# Side-chain changes in a nanobody against an EF-Tu-like domain

The surface this nanobody covers is made mostly of beta strands, with a few adjoining loops. It mixes hydrophobic valine, leucine and isoleucine side chains with a histidine, some lysines and several acidic residues. It belongs to a Paenibacillus protein containing a translation elongation factor EFTu/EF1A C-terminal domain.

Target sequence: MLKLVAEVNFLPENEGGMTKDIFSGLMVSFNVNGELIMCKISLGEEDDKRVISKGEKHIVHIELPYGEVFKDLIVPNYVFNLNGGGRIIGKGIVLDI

Starting nanobody: ELQLVESGGGLVQAGGSLTVSCAASGFTLSDYAMHWSRQAPGKERELVATINRDGIAYYADTVKGRFTISRDNAKNTLYLQMNSLKPEDTAMYYCARYDTGYNGRSYWGQGTQVTVSG

Computed backbone of the complex, before any changes:
């Protein structure tokens, strides 16, 4: 289990992003050097059901159940894509591990 | 009790410089990644800068090259040195700690106002 804090921006629908609203607790793919691994994204303790607005930057908490095998790559300042349905739906940067 | 107290804000002319401070109590500041965020009236809070536990910094593109995040571990104080200030830097500036984990807590201070005229 790898736990991190990141700044993410989910793409708007007209740029290929998700069509449905995004909520805290979203499960999507974290792209690490082309390999897609499951992650769970939240807004933290205070706001676990809050909508995550697309097209805006958010500070989020990310859990990667299988992320420890990539802990040498997933470090502060690592830039990554988030994938859903086989396409890029968001982008982020790791702030803290 | 954990507290973050920002200070050092004020009115400054465009092109000027200002340093804001954040005094931390109730925890050791260098054990955590620490952040500066800002919020202008009617706008969303935006991340400005981060300093991780190893002292490595990240900056938002809008401030890169003009702002410097640092800390003084002996004083348990976080700093943001702001140079070449622009009117669009006018905002309430908050220091923050975001704990890792799905239910991680976020901690902010009350903020310090920076106003850039001209």
């Amino acid at each position: 289990m790898l736990k991190l804090v990141a700044e993410v921006n989910f793409l708007p629908e007209n740029e290929g992003g998700m069509t449905k609203d995004i909520f805290s607790g979203l499960m999507v793919s974290f792209n690490v050097n082309g390999e897609l691994i499951m992650c769970k994204i939240s807004l933290g303790e205070e706001d676990d059901k809050r909508v995550i607005s697309k097209g805006e930057k958010h500070i989020v908490h990310i859990e990667l159940p299988y992320g420890e095998v990539f802990k040498d790559l997933i470090v502060p300042n690592y830039v990554f894509n988030l994938n859903g349905g086989g396409r890029i739906i968001g982008k982020g940067i790791v702030l803290d591990i | 009790e954990l507290q973050l107290v920002e200070s050092g804000g004020g009115l400054v002319q465009a092109g000027g410089s200002l340093t804001v401070s954040c005094a931390a109590s109730g925890f050791t500041l260098s054990d955590y990644a620490m952040h500066w965020s800002r919020q202008a009236p009617g706008k969303e809070r935006e991340l400005v800068a981060t300093i991780n536990r190893d002292g490595i910094a990240y900056y938002a593109d809008t401030v890169k090259g003009r702002f410097t995040i640092s800390r003084d571990n002996a004083k348990n104080t976080l700093y943001l040195q702001m140079n070449s200030l622009k009117p669009e830097d006018t905002a309430m500036y908050y220091c923050a700690r975001y704990d890792t984990g799905y239910n991680g807590r976020s901690y902010w201070g009350q903020g310090t106002q920076v106003t850039v005229s001209g």

All structures and rankings here are computed, so they predict binding and do not measure it. Numbering runs sequentially along each chain and follows no antibody scheme. Each step makes two changes to the reference, the best design so far, which at first is the starting nanobody. Changed residues always belong to the binder, whose binding loops are CDR1, CDR2 and CDR3.

## Step 1: D99T and Y102H

In CDR3, D99 makes a backbone hydrogen bond with target H61. Y102 lies against target G25, K40, S42 and E63, with backbone hydrogen bonds to the last two.

The variant ranks far lower, and the reference stays. It cannot be placed reliably on the target, so its contacts are unknown. The smaller histidine may cover less of the tyrosine's patch, but D99T could also be responsible.

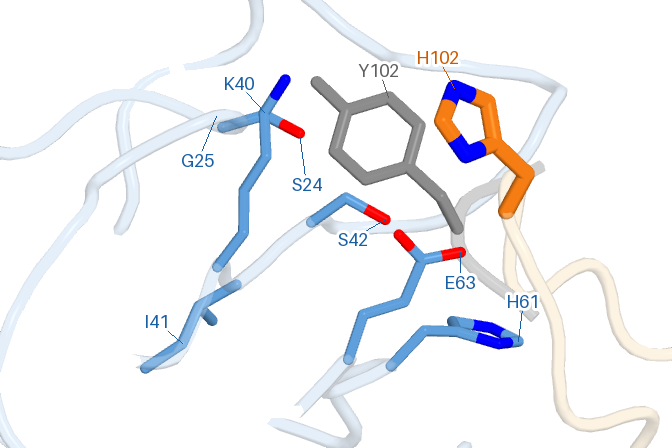
Y102H overlaid on the reference pose near target K40, S42 and E63, with the old side chain gray, the new one orange and target residues blue. Only one of the repeated predictions is pictured each time, with dashes for its possible hydrogen bonds; the text goes by what most predictions agree on, which may be fewer bonds.

## Step 2: Y58E and S106Y

Y58 in CDR2 hydrogen-bonds to target E7 and rests on I93 and L95. S106 in CDR3 only grazes target E46 and H61.

This pair ranks far lower and is dropped. Its pose is uncertain, but glutamate would plausibly be repelled by E7 while leaving a hydrophobic patch uncovered.

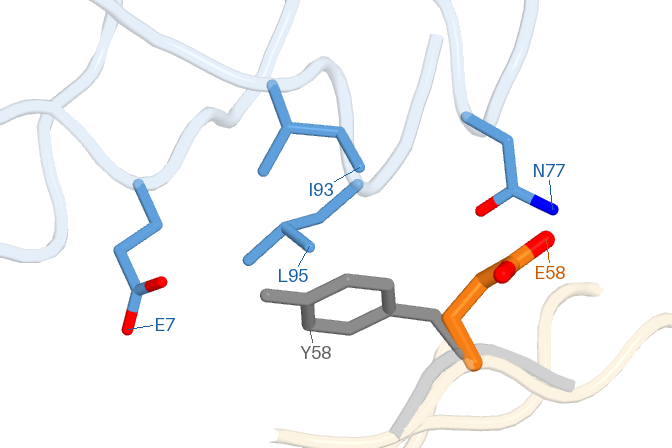
Y58E overlaid on the reference pose beside target E7, I93 and L95.

## Step 3: G101D and R105Y

Both positions are in CDR3. G101 makes a backbone hydrogen bond with target H61, and R105 lies along target E45, forming a salt bridge.

The result ranks far below the reference, with no dependable placement. Tyrosine cannot form the salt bridge, and aspartate adds bulk and negative charge near an acidic target loop. Either could explain the fall.

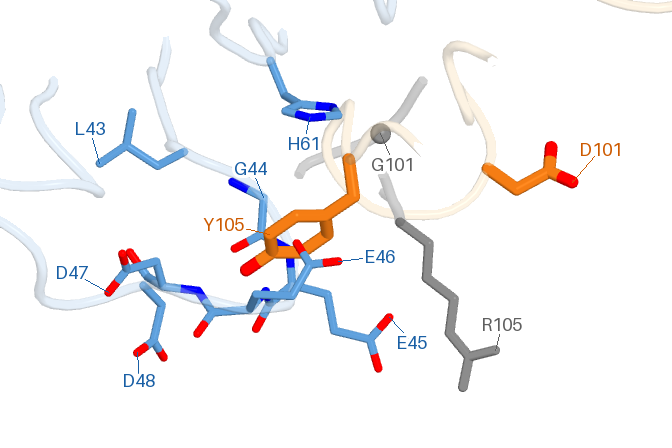
G101D and R105Y laid onto the reference pose, with target E45, E46 and H61.

## Step 4: Y102H and R105Y

These CDR3 changes replace the tyrosine covering target K40, S42 and E63 and the arginine paired with target E45.

The design ranks far lower and is set aside. No new contacts can be trusted. Both changes have appeared with other partners, but neither has been tested alone, so their costs cannot be separated.

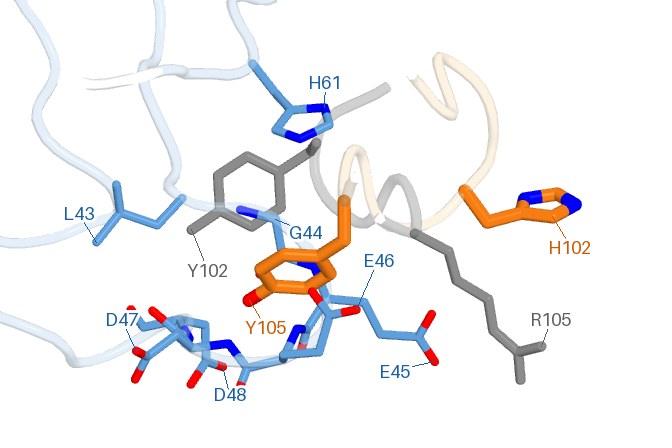
Y102H and R105Y on the reference pose, near target L43 to D48 and H61.

## Step 5: R53N and R105N

R53 in CDR2 forms a salt bridge with target D96 and a hydrogen bond to the backbone of I97. R105 pairs with target E45.

With both asparagines, the binder ranks far lower and has no clear pose. Short, neutral amides probably cannot replace the reach and charge of arginine at these acidic sites. The arginines stay.

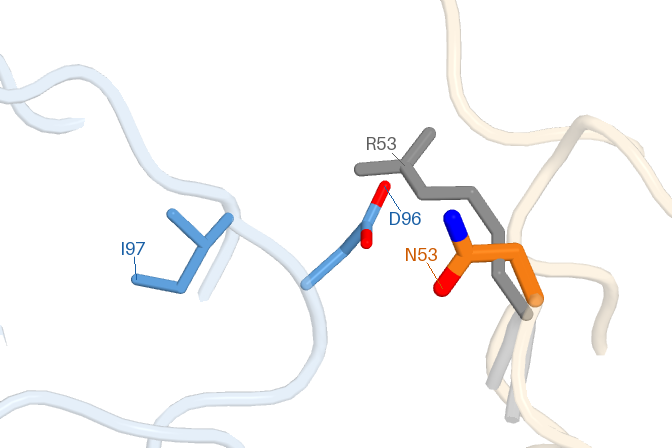
R53N superimposed on the reference pose next to target D96 and I97.

## Step 6: A33K and Y102H

The small A33 in CDR1 sits against target D96, while Y102 covers the patch around target S42.

The reference holds, as this variant ranks far lower. Lysine beside aspartate sounds attractive, but binder R53 already pairs with D96, and a long side chain might crowd it. Without a reliable pose, and with Y102H also present, this remains a guess.

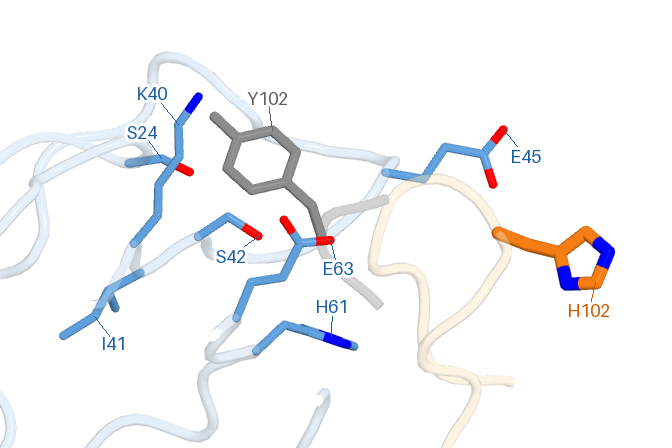
Y102H laid onto the reference pose among target K40, S42, H61 and E63.

## Step 7: D99Y and G104N

Both CDR3 residues use backbone hydrogen bonds, D99 with target H61 and G104 with the main chain of target E45.

The pair ranks far lower and is discarded. Its contacts are unresolved. Backbone bonds depend on loop shape, which a bulky ring or the loss of a flexible glycine could disturb.

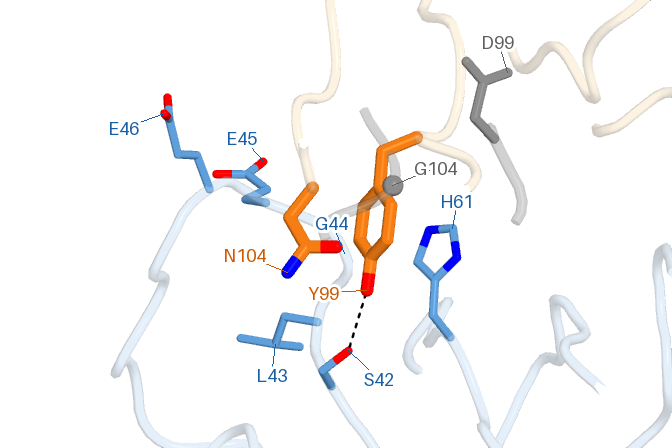
D99Y and G104N with target S42, E45 and H61.

## Step 8: Y58W and Y102H

Each tyrosine gives way to another aromatic residue. Y58 touches target E7, I93 and L95, and Y102 touches target G25, K40, S42 and E63.

This variant ranks lower, though by less than the earlier ones carrying Y102H, and is not kept. Tryptophan may preserve some hydrophobic contact, but the pose is too uncertain to explain the milder drop.

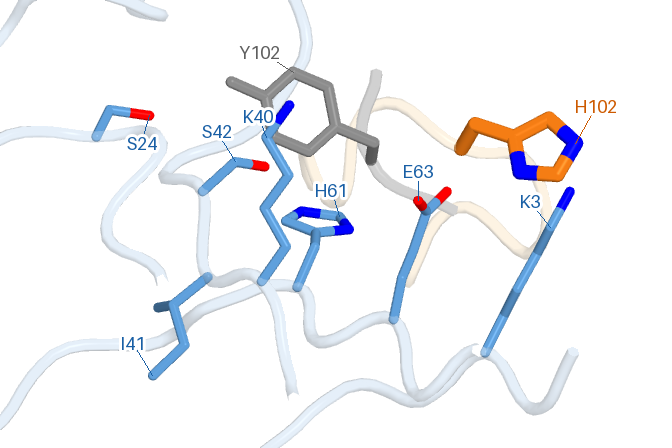
Y102H overlaid on the reference pose, with target K3, K40, S42 and E63.

## Step 9: A33R and T100V

A33 touches target D96. T100 in CDR3 nestles among target K3, L4, V5, D96 and I97, where the two ends of the target chain meet.

The changes leave the design ranked far lower, without a trustworthy pose, and the reference stands. Valine is close to threonine in size but lacks its hydroxyl. That polarity may matter, or arginine may be too large for position 33.

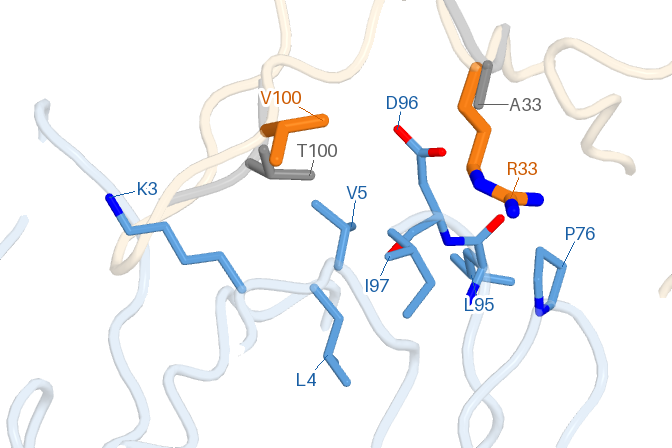
A33R and T100V on the reference pose, beside target K3, V5, D96 and I97.

## Step 10: A57L and N103R

A57 in CDR2 makes only faint contact with target N77. N103 in CDR3 leans on target E45.

The variant ranks far higher and becomes the reference, carrying both changes forward. L57 makes a backbone hydrogen bond with N77, and neighbouring binder I56 now rests on target P76. R103 merely brushes target G44 and E45, with no salt bridge. CDR2 seems to settle closer, and the added positive charge may suit the acidic loop, but neither change can take sole credit.

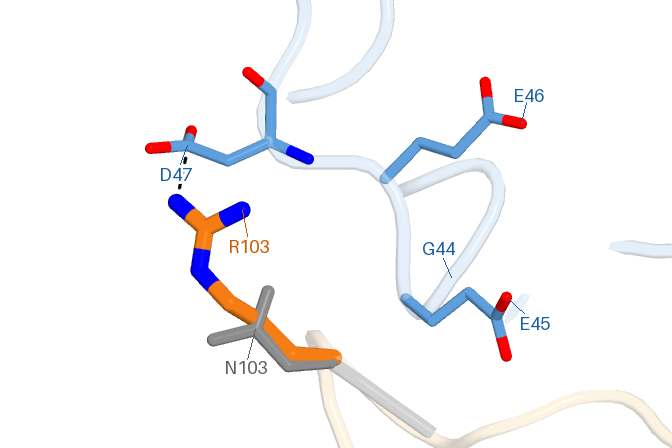
N103R beside target G44, E45, E46 and D47.

## Step 11: A33E and H35L

In CDR1, A33 contacts target D96 and H35 contacts target L95.

Against the new reference, this design ranks far lower and is dropped. Its placement is unclear. Glutamate could be repelled by D96, yet variants with lysine or arginine here also fell, so limited room is the inference that fits all three. The effect of H35L is unknown.

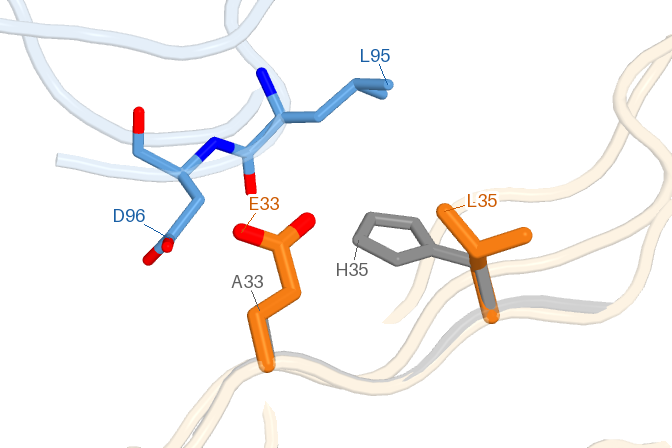
A33E and H35L laid onto the reference pose by target L95 and D96.

## Step 12: Y58D and T100A

In the current reference, Y58 lies on target I93 and L95, and T100 fits against target K3, L4, D96 and I97.

The smaller pair ranks far lower, so both original residues remain. No firm pose emerges. Both changes probably give up close packing, and aspartate would also put a charge against hydrophobic side chains.

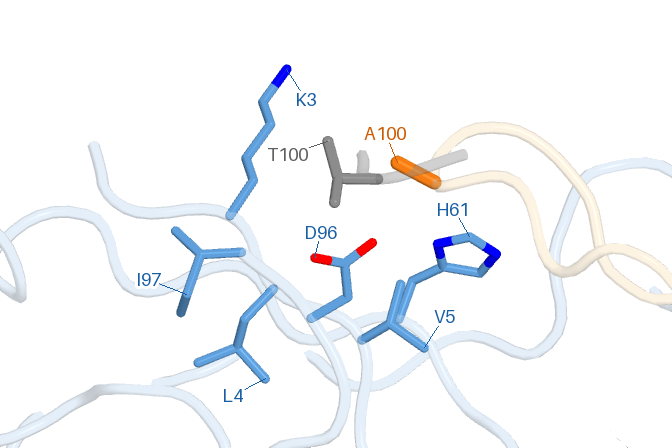
T100A among target K3, L4, V5, D96 and I97.

## Step 13: Y102P and R103N

Y102 covers its usual patch and makes backbone hydrogen bonds with target S42 and E63. R103, in light contact with target G44 and E45, returns to asparagine.

This combination ranks far lower, cannot be positioned with confidence and is not kept. Proline lacks both the aromatic ring and a backbone NH, and it restricts the loop's shape. The reversion may also undo part of the gain from step 10.

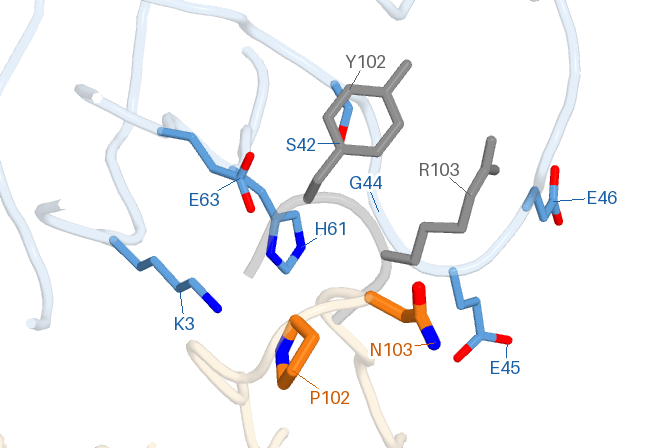
Y102P and R103N overlaid on the reference pose near target S42, E45 and E63.

## Step 14: R53K and R103P

R53 engages target D96 and the backbone of I97, while R103 skims target G44 and E45.

The variant ranks far lower, leaving the reference in place. K53 keeps both the salt bridge and the hydrogen bond, and P103 just reaches E45. Binder Y98 gains contact with target H61, but G101 loses its backbone bond to H61, and Y102 loses its contact with target G25 and its backbone bond to S42. The losses cluster in CDR3, suggesting that proline distorts the loop, although a cost from lysine is not excluded.

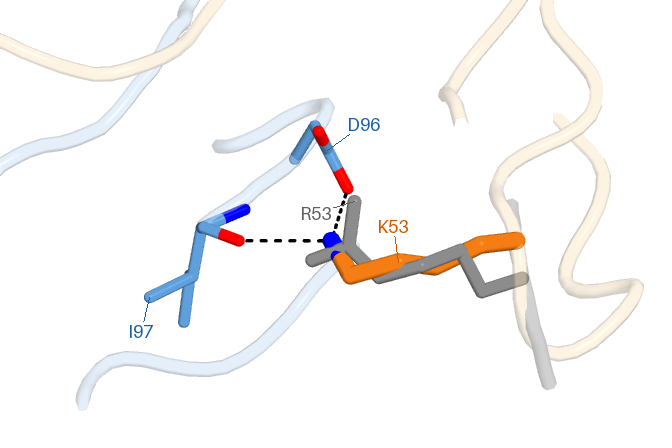
R53K with target D96 and I97.

## Step 15: Y98H and R103G

Y98, early in CDR3, rests on target V5 and I59. R103 has only its glancing contact with target G44 and E45.

The design ranks higher and takes over as the reference, with both changes kept. H98 still touches V5 and I59, and G103 makes a backbone hydrogen bond with target S42. Binder G101 trades its bond to target H61 for a main-chain bond with L4, and binder S106 now hydrogen-bonds to H61. Y102 gains contact with target I41 but loses its backbone bonds to S42 and E63. Glycine's flexibility may let the loop settle differently, and the smaller ring at 98 may also help.

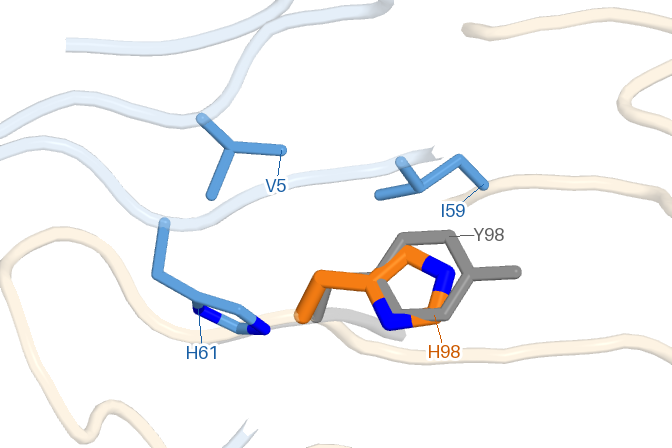
Y98H beside target V5, I59 and H61.

## Step 16: G101I and S106H

G101 now bonds backbone to backbone with target L4, and S106 hydrogen-bonds to target H61.

Enlarging both gives a variant that ranks far lower and is discarded. Its pose is unreliable, but branched isoleucine could keep the backbones apart, and histidine may not fit where serine does.

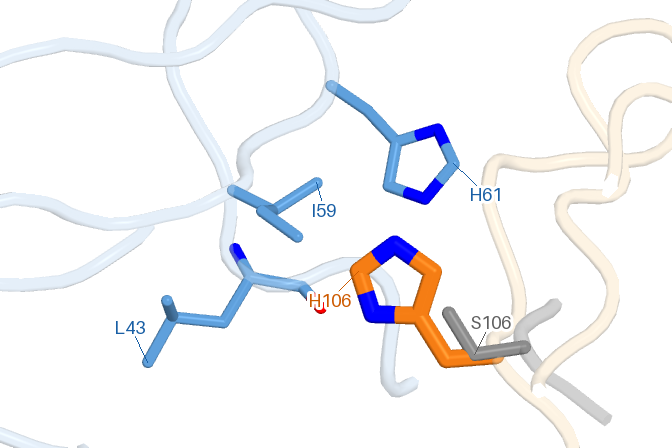
S106H near target L43, I59 and H61.

## Step 17: H98Y and G101S

H98, lying on target V5 and I59, returns to tyrosine. G101, bonded to the backbone of target L4, gains a small side chain.

The result ranks far lower, with no settled pose, and the reference is unchanged. Earlier references accommodate Y98, which casts suspicion on serine at 101. However, tyrosine may no longer suit the rearranged loop.

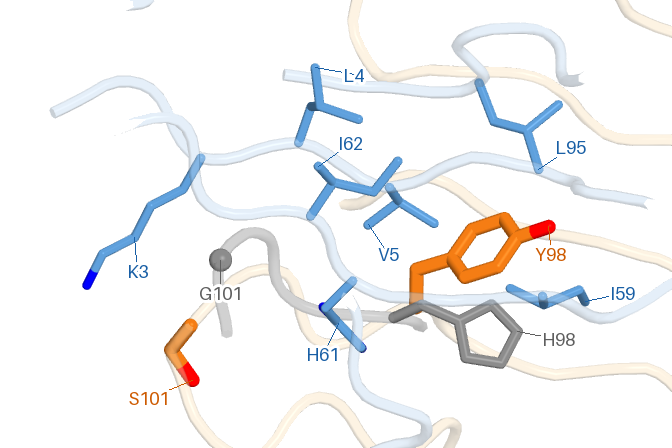
H98Y and G101S on the reference pose, with target L4, V5, I59 and H61.

## The design with A57L, Y98H and N103G

The best design overall comes from step 15. It ranks far higher than the start, and its interface is predicted with confidence.

Final nanobody: ELQLVESGGGLVQAGGSLTVSCAASGFTLSDYAMHWSRQAPGKERELVATINRDGILYYADTVKGRFTISRDNAKNTLYLQMNSLKPEDTAMYYCARHDTGYGGRSYWGQGTQVTVSG

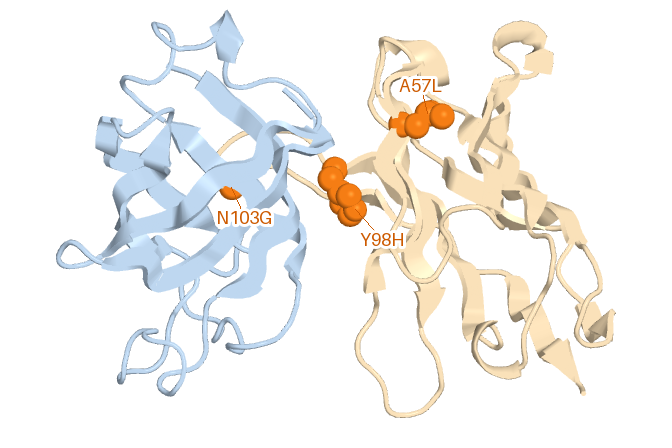
The whole final complex, with the target pale blue, the binder pale orange and side chains that differ from the start as orange spheres.

## What this target wants from a binder

The predictions favor a CDR3 that lies close along the target's strands. It uses histidine at 98 against V5 and I59, threonine at 100 between the chain ends, and tyrosine at 102 over the patch around S42. Binder D99, G101 and G103 supply backbone hydrogen bonds, and the small S106 reaches target H61.

Around that loop, the favored binder pairs R53 with target D96 and R105 with target E45. Its Y58, H35 and framework L47 surround target L95, while its I56 and L57 meet target P76 and N77.

Because the changes come in pairs, preferences at single positions are inferences. With that limit, the predictions argue against large or charged residues at 33, acids at 58, anything larger than glycine at 101, proline at 102 or 103, and giving up T100, Y102 or the salt bridges. They favor keeping CDR3 small and flexible where its backbone approaches the target, with aromatic rings on the strand surfaces and positive charges opposite D96 and E45.